# Substitutions in a minibinder against L-2-amino-thiazoline-4-carboxylic acid hydrolase

Target sequence: MEITKEQMNLVQAQMQGIGLVTAYHNRFGDDALQVSKSYFSQAGKMLGQNHESSLNIVGSDANAVAAAINAFITQAAGTPGACKVEGDKVVCDNEGFCPVMEAVKMVNAPWDKIDLNYAWPMFEGIETAINPNAKMEVPESRHRGDKRCCHVFIVPK

Starting binder sequence: MTLKEYLRGFFAAFVRMIVTMSENSGMDPESKEKLLSQVKSMMKDFLKENGIDLDVDEIFSDAL

Computed backbone of the complex, before any changes:
Amino acid sequence: MEITKEQMNLVQAQMQGIGLVTAYHNRFGDDALQVSKSYFSQAGKMLGQNHESSLNIVGSDANAVAAAINAFITQAAGTPGACKVEGDKVVCDNEGFCPVMEAVKMVNAPWDKIDLNYAWPMFEGIETAINPNAKMEVPESRHRGDKRCCHVFIVPK
Amino acid sequence: MTLKEYLRGFFAAFVRMIVTMSENSGMDPESKEKLLSQVKSMMKDFLKENGIDLDVDEIFSDAL
């Protein structure tokens, strides 16, 4: 997989945070992961609020959530967000570049713990900023050995 | 390294990540300044809520 200079910059930005979460976990145990999870949930909510205001996102339905998540993907991965709205769901597939995945590999971090306590809380925070009752499921994940990652945001009316 | 020093580094790394994302997306200076102000406010609230005795201004100084 070829990674552009811009993509590598995004990977390197993730490496510092992921490396510190990993070292923090190794030294202080599982309670450290709960602090990480709580923080990145709040960080995601702040990012979602920022996208809501800067993009003038209106409403709290699946279209509004998709707009916020796609904006975040564009900033974090440098690629167009391609999440699709399917009724009350937002479906986001990725089998290509992921800066978190690459940073996990470079740092040799526990990928499942990073997803659970770093990356996924951030996504959940973003959708919660738009709709407080929205939830996220991850039916496919590359850390579980699946071919791709699939995130599904469930957005009640 | 103490837990406090470690956490200070952790939060500084988050600020650097936000800066990198904003610059890589070509965010204008006013929007970047607003985003960083929002990060600072969220971080202050988080530190207070969790009883973490760190100075956000020092964290930002380390990061920027």

The site on the hydrolase is helical. It combines nonpolar and aromatic residues, including Leu20, Val21, Tyr24, Tyr39, Phe40 and Met46, with polar ones such as Gln16 and Asn50. The 64-residue binder meets it mainly through helices 1 and 2. All structures and binding outcomes here are computed, not measured. Each round tests a binder substitution against the current lead, initially the starting design.

## Round 1: M27E

Binder Met27 lies in a loop and only grazes target Gln75. If M27E is introduced, predicted binding stays about the same. Glutamate is equally peripheral, which probably explains why its charge matters little. The substitution is not retained.

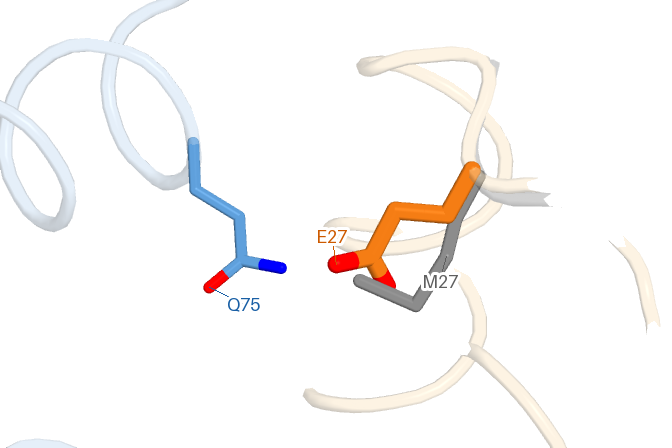
M27E beside target Gln75, with the old side chain gray, the new one orange and target residues blue, as in all close-ups. Dashes in these pictures mark polar contacts in a single prediction; the text goes by what most predictions agree on, which may be fewer bonds.

## Round 2: F11H

Binder Phe11, in helix 1, rests against target Tyr39. Where F11H is made, predicted affinity drops, and the lead is unchanged. Histidine still meets Tyr39, but its smaller, more polar ring is probably a poorer packing partner. Nearby, binder Phe14 trades target Phe40 for Met46.

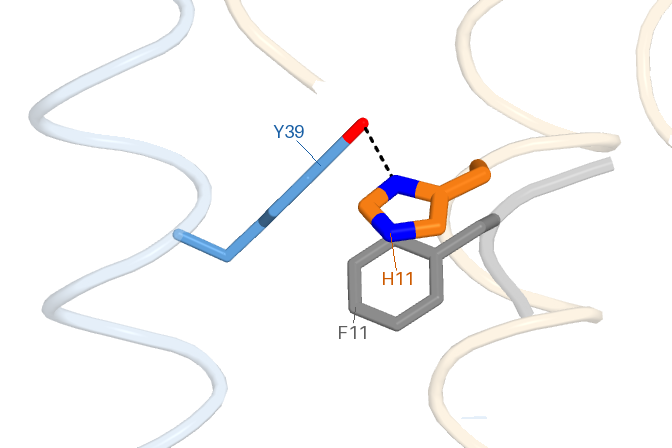
F11H with target Tyr39.

## Round 3: M42L

Binder Met42, in helix 2, lies against target Tyr39, Gln42, Ala43 and Met46. When introduced, M42L greatly impairs predicted binding and is discarded. Leucine reaches the same residues, although binder Val39 loses target Met46. The contacts explain little of so large a loss; a branched side chain may fit less well than flexible methionine.

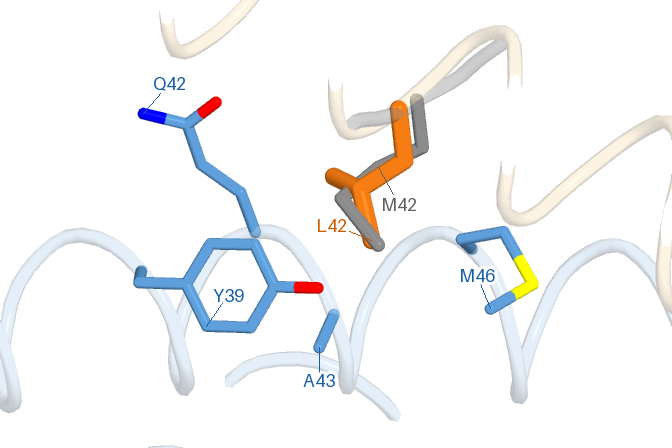
M42L among target Tyr39, Gln42, Ala43 and Met46.

## Round 4: F14L

Binder Phe14, in helix 1, contacts target Tyr39, Phe40 and Ala43. With F14L engineered in, the binder is predicted to be a far looser partner, and the lead stands. The variant cannot be placed reliably on the target, so its contacts are unknown. Leucine may lack the reach and flat face needed beside these aromatic rings.

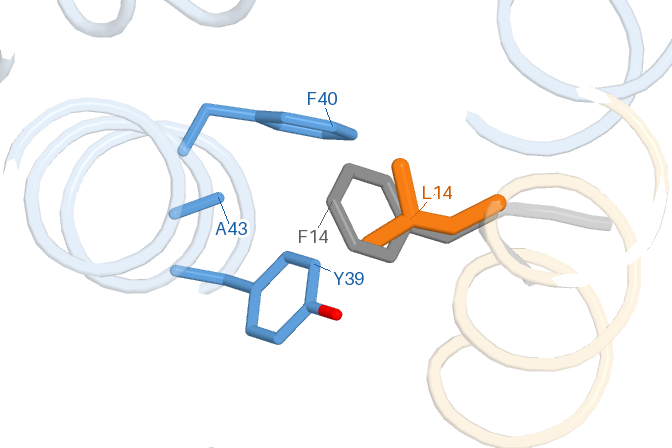
F14L laid onto the earlier design's pose, with target Tyr39, Phe40 and Ala43.

## Round 5: V39I

Binder Val39, in helix 2, touches target Met46. If V39I is introduced, binding is expected to weaken sharply, so valine stays. Isoleucine keeps the contact, and binder Leu35 now also reaches Met46. These contacts do not account for the decline, though the extra methyl group may crowd a snug junction.

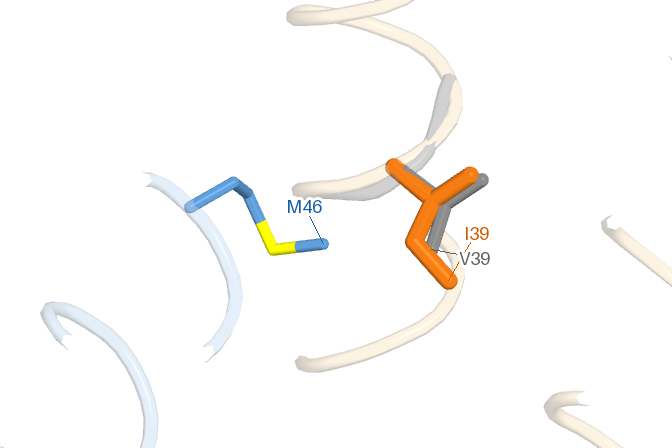
V39I against target Met46.

## Round 6: F10R

Binder Phe10, in helix 1, sits against target Val21, Tyr39 and Phe40. Where F10R is made, computed affinity falls steeply, and the variant is dropped. No reliable arrangement of the complex emerges. Burying a charge among these largely nonpolar side chains is likely to be costly.

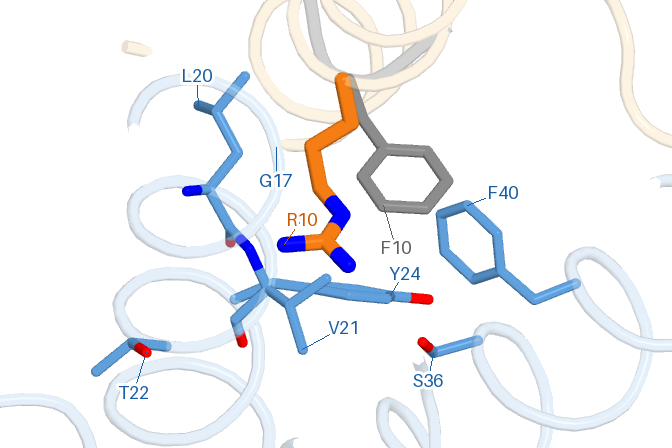
F10R laid onto the earlier design's pose, with target residues including Leu20, Val21 and Phe40.

## Round 7: R16L

Binder Arg16, in helix 1, hydrogen-bonds to target Gln16. When introduced, R16L improves predicted binding, and this variant becomes the current lead. Leucine packs against Gln16 instead. The binder's N-terminus also resettles, with Met1 meeting target Tyr24 and Phe28, and Leu3 moving to target Val35. An exposed hydrogen bond competes with water, so nonpolar packing from a helix-favoring residue may be worth more here.

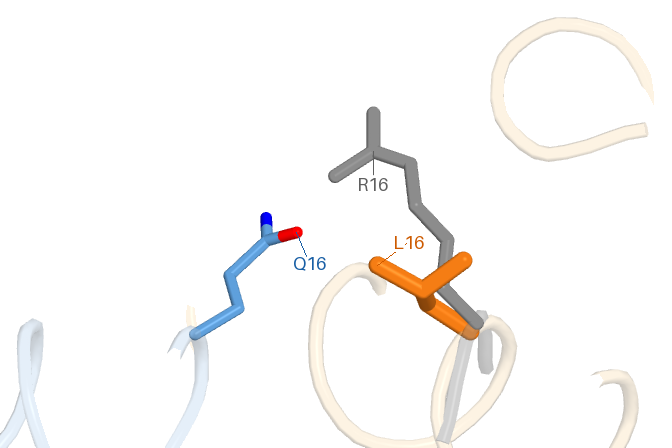
R16L beside target Gln16.

## Round 8: S22Y

Binder Ser22, in helix 1, has no persistent contact with the target. With S22Y engineered in, the target is predicted to find a looser partner, so serine stays. Tyrosine reaches target Leu47, His51, Gln75 and Ala76 and hydrogen-bonds to His51, but the binder's N-terminal contacts largely revert to their starting arrangement. The added bulk may shift the binder's seating at a cost the new contacts cannot repay.

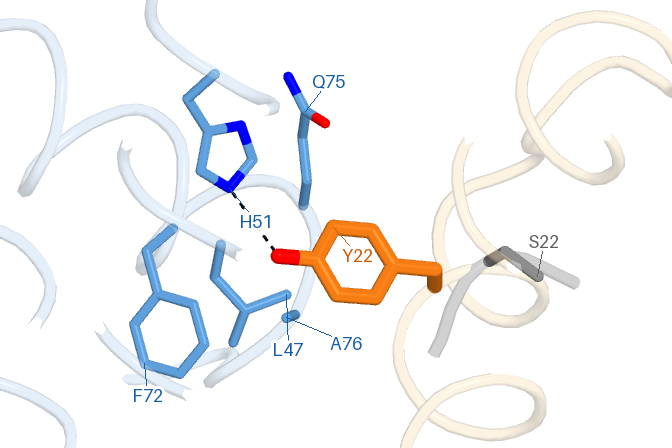
S22Y with target Leu47, His51, Phe72, Gln75 and Ala76.

## Round 9: F10L

In the current lead, binder Phe10 touches target Leu20, Val21, Tyr24, Val35, Ser36, Tyr39 and Phe40. If F10L is introduced, predicted binding improves, and the new lead carries both R16L and F10L. Leucine contacts only Leu20 and Phe40. Binder Tyr6 leaves target Phe28 and Ala32, settles against Leu20 and Val21, and hydrogen-bonds to Ser36. The smaller, still hydrophobic residue appears to make room for its neighbor.

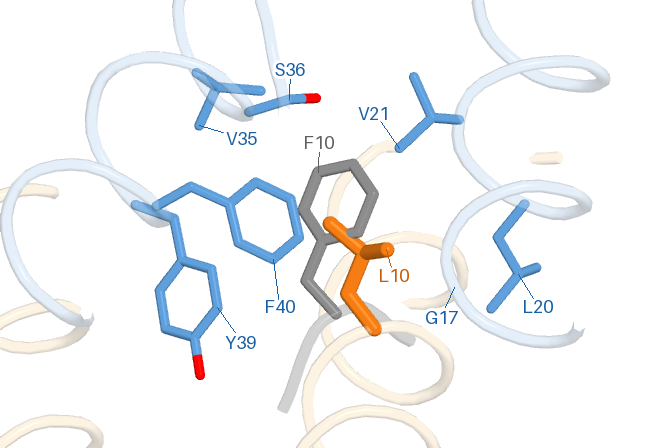
F10L with target residues including Leu20, Val21, Ser36 and Phe40.

## Round 10: F11R

Binder Phe11 still lies against target Tyr39. Where F11R is made, predicted affinity declines, and the lead is unchanged. Arginine scarcely reaches Tyr39, and the hydrogen bonds from binder Tyr6 to target Ser36 and binder Lys34 to target Ser53 disappear. Together with F11H, this suggests that Tyr39 prefers a nonpolar ring as its partner.

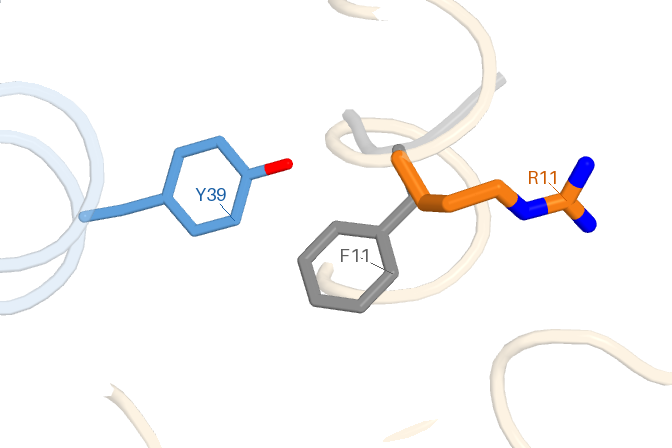
F11R beside target Tyr39.

## Round 11: Q38K

Binder Gln38, in helix 2, contacts target Met46 and hydrogen-bonds to target Asn50. When introduced, Q38K has little effect on predicted binding and is not adopted. Lysine preserves both interactions, probably because it too offers an aliphatic stem ending in a hydrogen-bond donor.

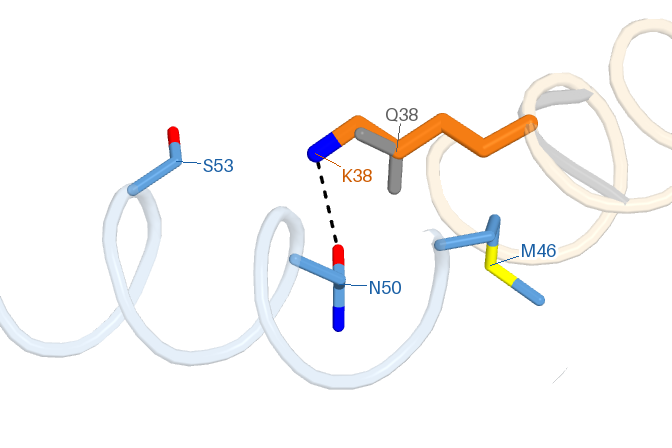
Q38K with target Met46, Asn50 and Ser53.

## Round 12: Y6V

Binder Tyr6, in helix 1, packs against target Leu20, Val21 and Tyr24 and hydrogen-bonds to Ser36. With Y6V engineered in, the binder is expected to be a much looser partner, so tyrosine stays. Valine touches target Tyr24 and Phe28 but misses Leu20, Val21 and Ser36. It seems too short to fill the space the ring occupied.

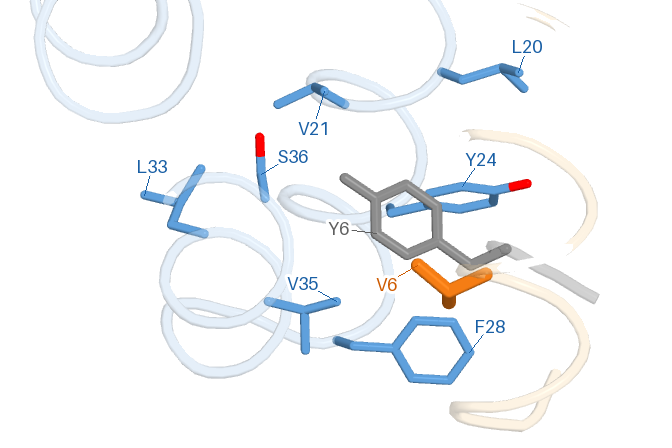
Y6V with target residues including Leu20, Val21, Tyr24, Phe28 and Ser36.

## Round 13: L3A

Binder Leu3, near the start of helix 1, contacts target Val35. If L3A is introduced, modelled binding weakens, and the variant is set aside. Alanine loses Val35 and only brushes target Tyr24. The likely cost is reduced hydrophobic cover at this end of the interface.

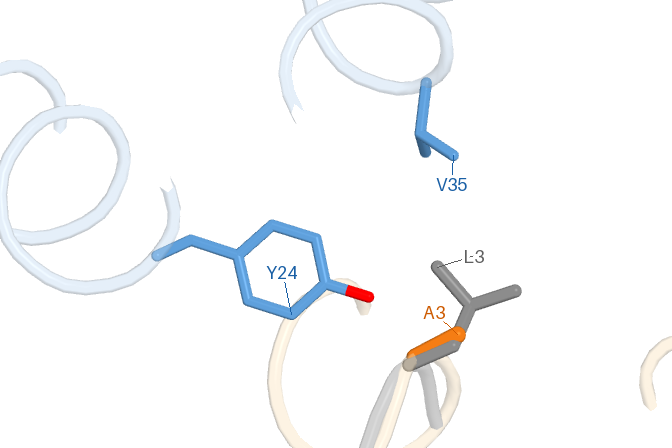
L3A with target Tyr24 and Val35.

## Round 14: Y6F

Binder Tyr6 places its ring against target Leu20, Val21 and Tyr24 and its hydroxyl by Ser36. Where Y6F is made, predicted affinity is essentially preserved, and the lead stands. Phenylalanine keeps the ring contacts and adds target Val35, without the hydrogen bond. Read alongside Y6V, this suggests that the ring matters more than the hydroxyl.

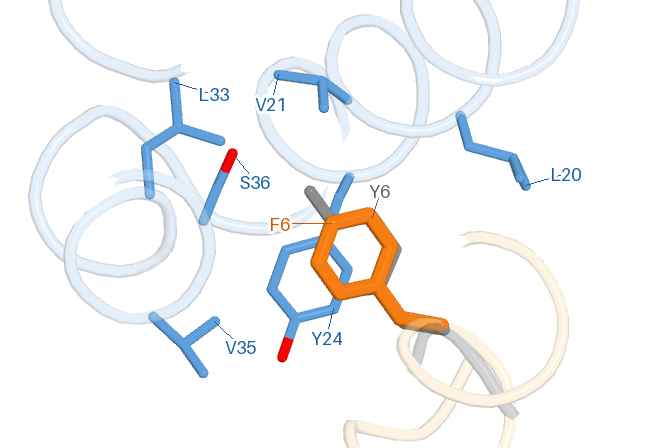
Y6F with target residues including Leu20, Val21, Tyr24, Val35 and Ser36.

## Round 15: G9E

Binder Gly9, in helix 1, makes only glancing contact with target Leu20. When introduced, G9E leaves predicted binding about the same and is not carried forward. Glutamate now lies against Leu20, and binder Glu49 gains a hydrogen bond to target Gln42. Position 9 probably borders solvent, where a side chain fits but contributes little.

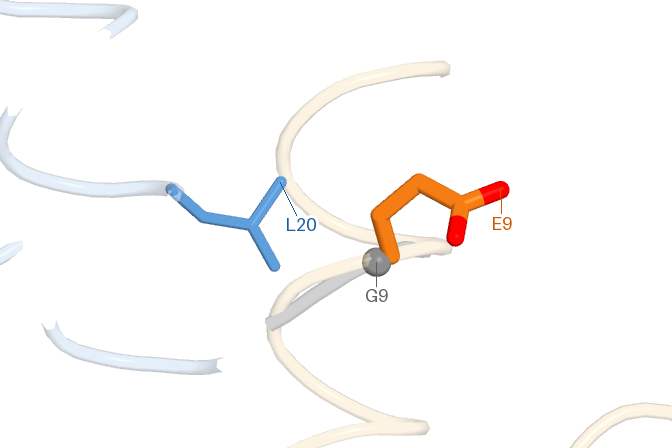
G9E beside target Leu20.

## Round 16: L10Y

Binder Leu10 contacts target Leu20 and Phe40. With L10Y engineered in, the target is predicted to find a far looser partner, so leucine stays. Tyrosine recovers the broad contacts of the earlier phenylalanine, while binder Tyr6 returns to target Phe28 and Ala32 and loses Leu20, Val21 and Ser36. A ring at position 10 apparently displaces Tyr6, and burying a hydroxyl may add a further penalty.

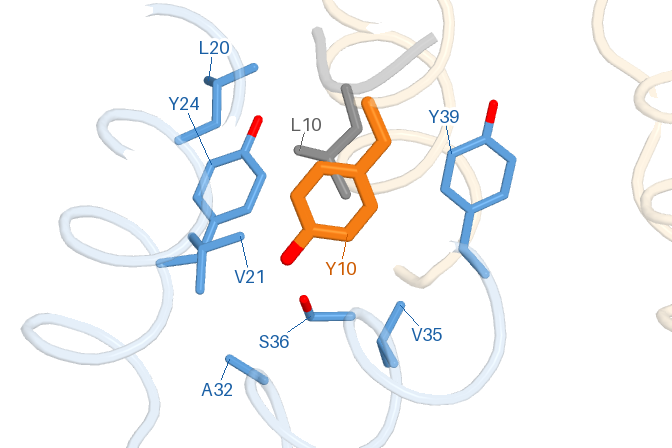
L10Y with target residues including Leu20, Val21, Tyr24, Ser36 and Tyr39.

## Round 17: K34R

Binder Lys34, in helix 2, hydrogen-bonds to target Ser53. If K34R is introduced, binding is expected to stay about the same, and the lead is unchanged. Arginine makes no lasting target contact, while binder Glu49 gains a hydrogen bond to target Gln42. The peripheral bond to Ser53 appears dispensable.

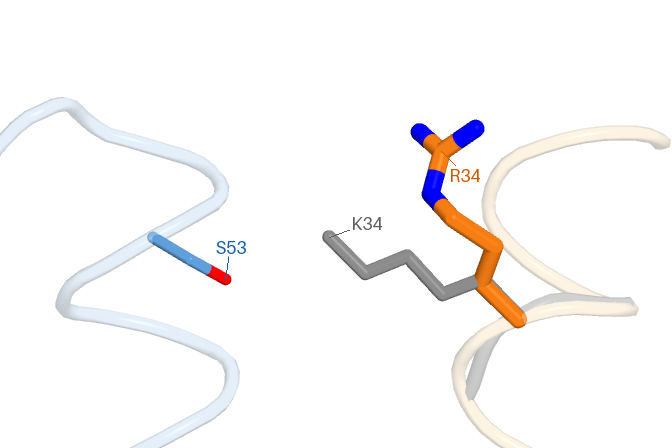
K34R near target Ser53.

## Round 18: N24E

Binder Asn24, in helix 1, touches target Leu10 and hydrogen-bonds to the backbone of target Glu6. Where N24E is made, computed affinity holds roughly steady, and asparagine is kept. Glutamate retains Leu10 but packs against and hydrogen-bonds to target Asn9 instead. One polar interaction seems to replace another of similar value.

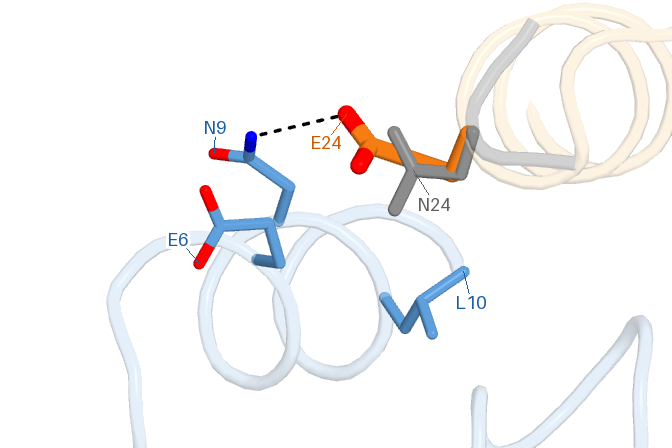
N24E with target Glu6, Asn9 and Leu10.

## Round 19: M21V

Binder Met21, in helix 1, contacts target Phe72, Gln75 and Ala76. When introduced, M21V has little effect on predicted binding and is not retained. Valine keeps Gln75 and Ala76 but falls short of Phe72, suggesting that this longer reach adds little.

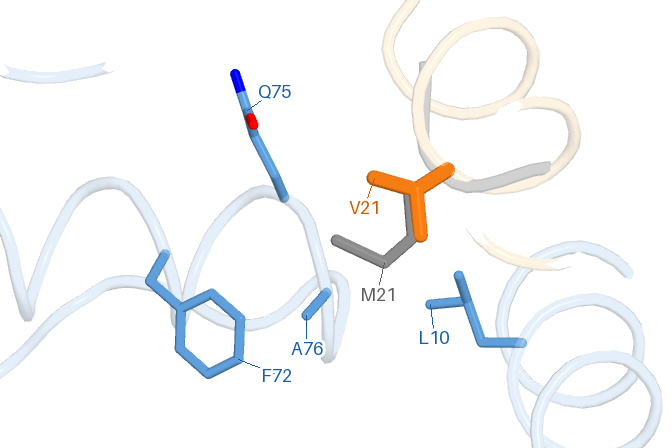
M21V with target Leu10, Phe72, Gln75 and Ala76.

## The resulting design and what the target favors

The best design overall carries R16L and F10L. It is predicted to bind far better than the starting design, with a confidently modelled interface.

Final binder sequence: MTLKEYLRGLFAAFVLMIVTMSENSGMDPESKEKLLSQVKSMMKDFLKENGIDLDVDEIFSDAL

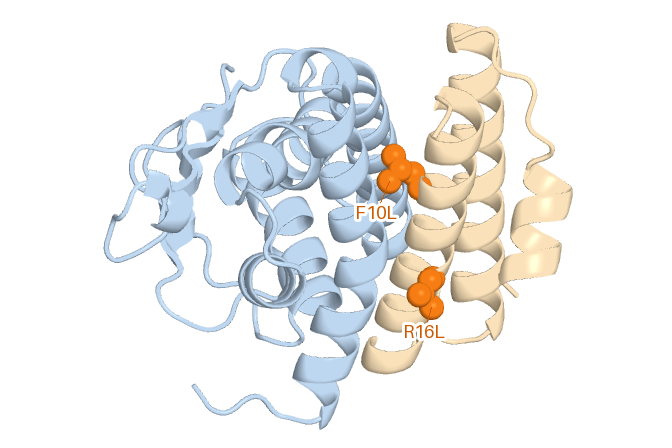
The final complex, with the target pale blue, the binder pale orange and side chains that differ from the start as orange spheres.

The predictions favor a closely fitted hydrophobic face on binder helix 1. Position 6 calls for an aromatic ring against target Leu20, Val21 and Tyr24, paired with a compact leucine at position 10 that leaves it room. Phenylalanine is preferred at binder positions 11 and 14, beside target Tyr39. Leucine suits position 3, against target Val35, and position 16, against target Gln16. On helix 2, the predictions favor keeping binder Val39 and Met42 against target Met46, where even conservative replacements are costly.

Binder positions 9, 21, 24, 27, 34 and 38 tolerate the alternatives tested, and individual hydrogen bonds appear less important than packing. The models disfavor arginine or tyrosine at position 10, histidine or arginine at 11, smaller aliphatic side chains at 3, 6 and 14, and a bulky tyrosine at 22. On this target, predicted binding depends more on how neighboring side chains fit together than on how many residues each one touches.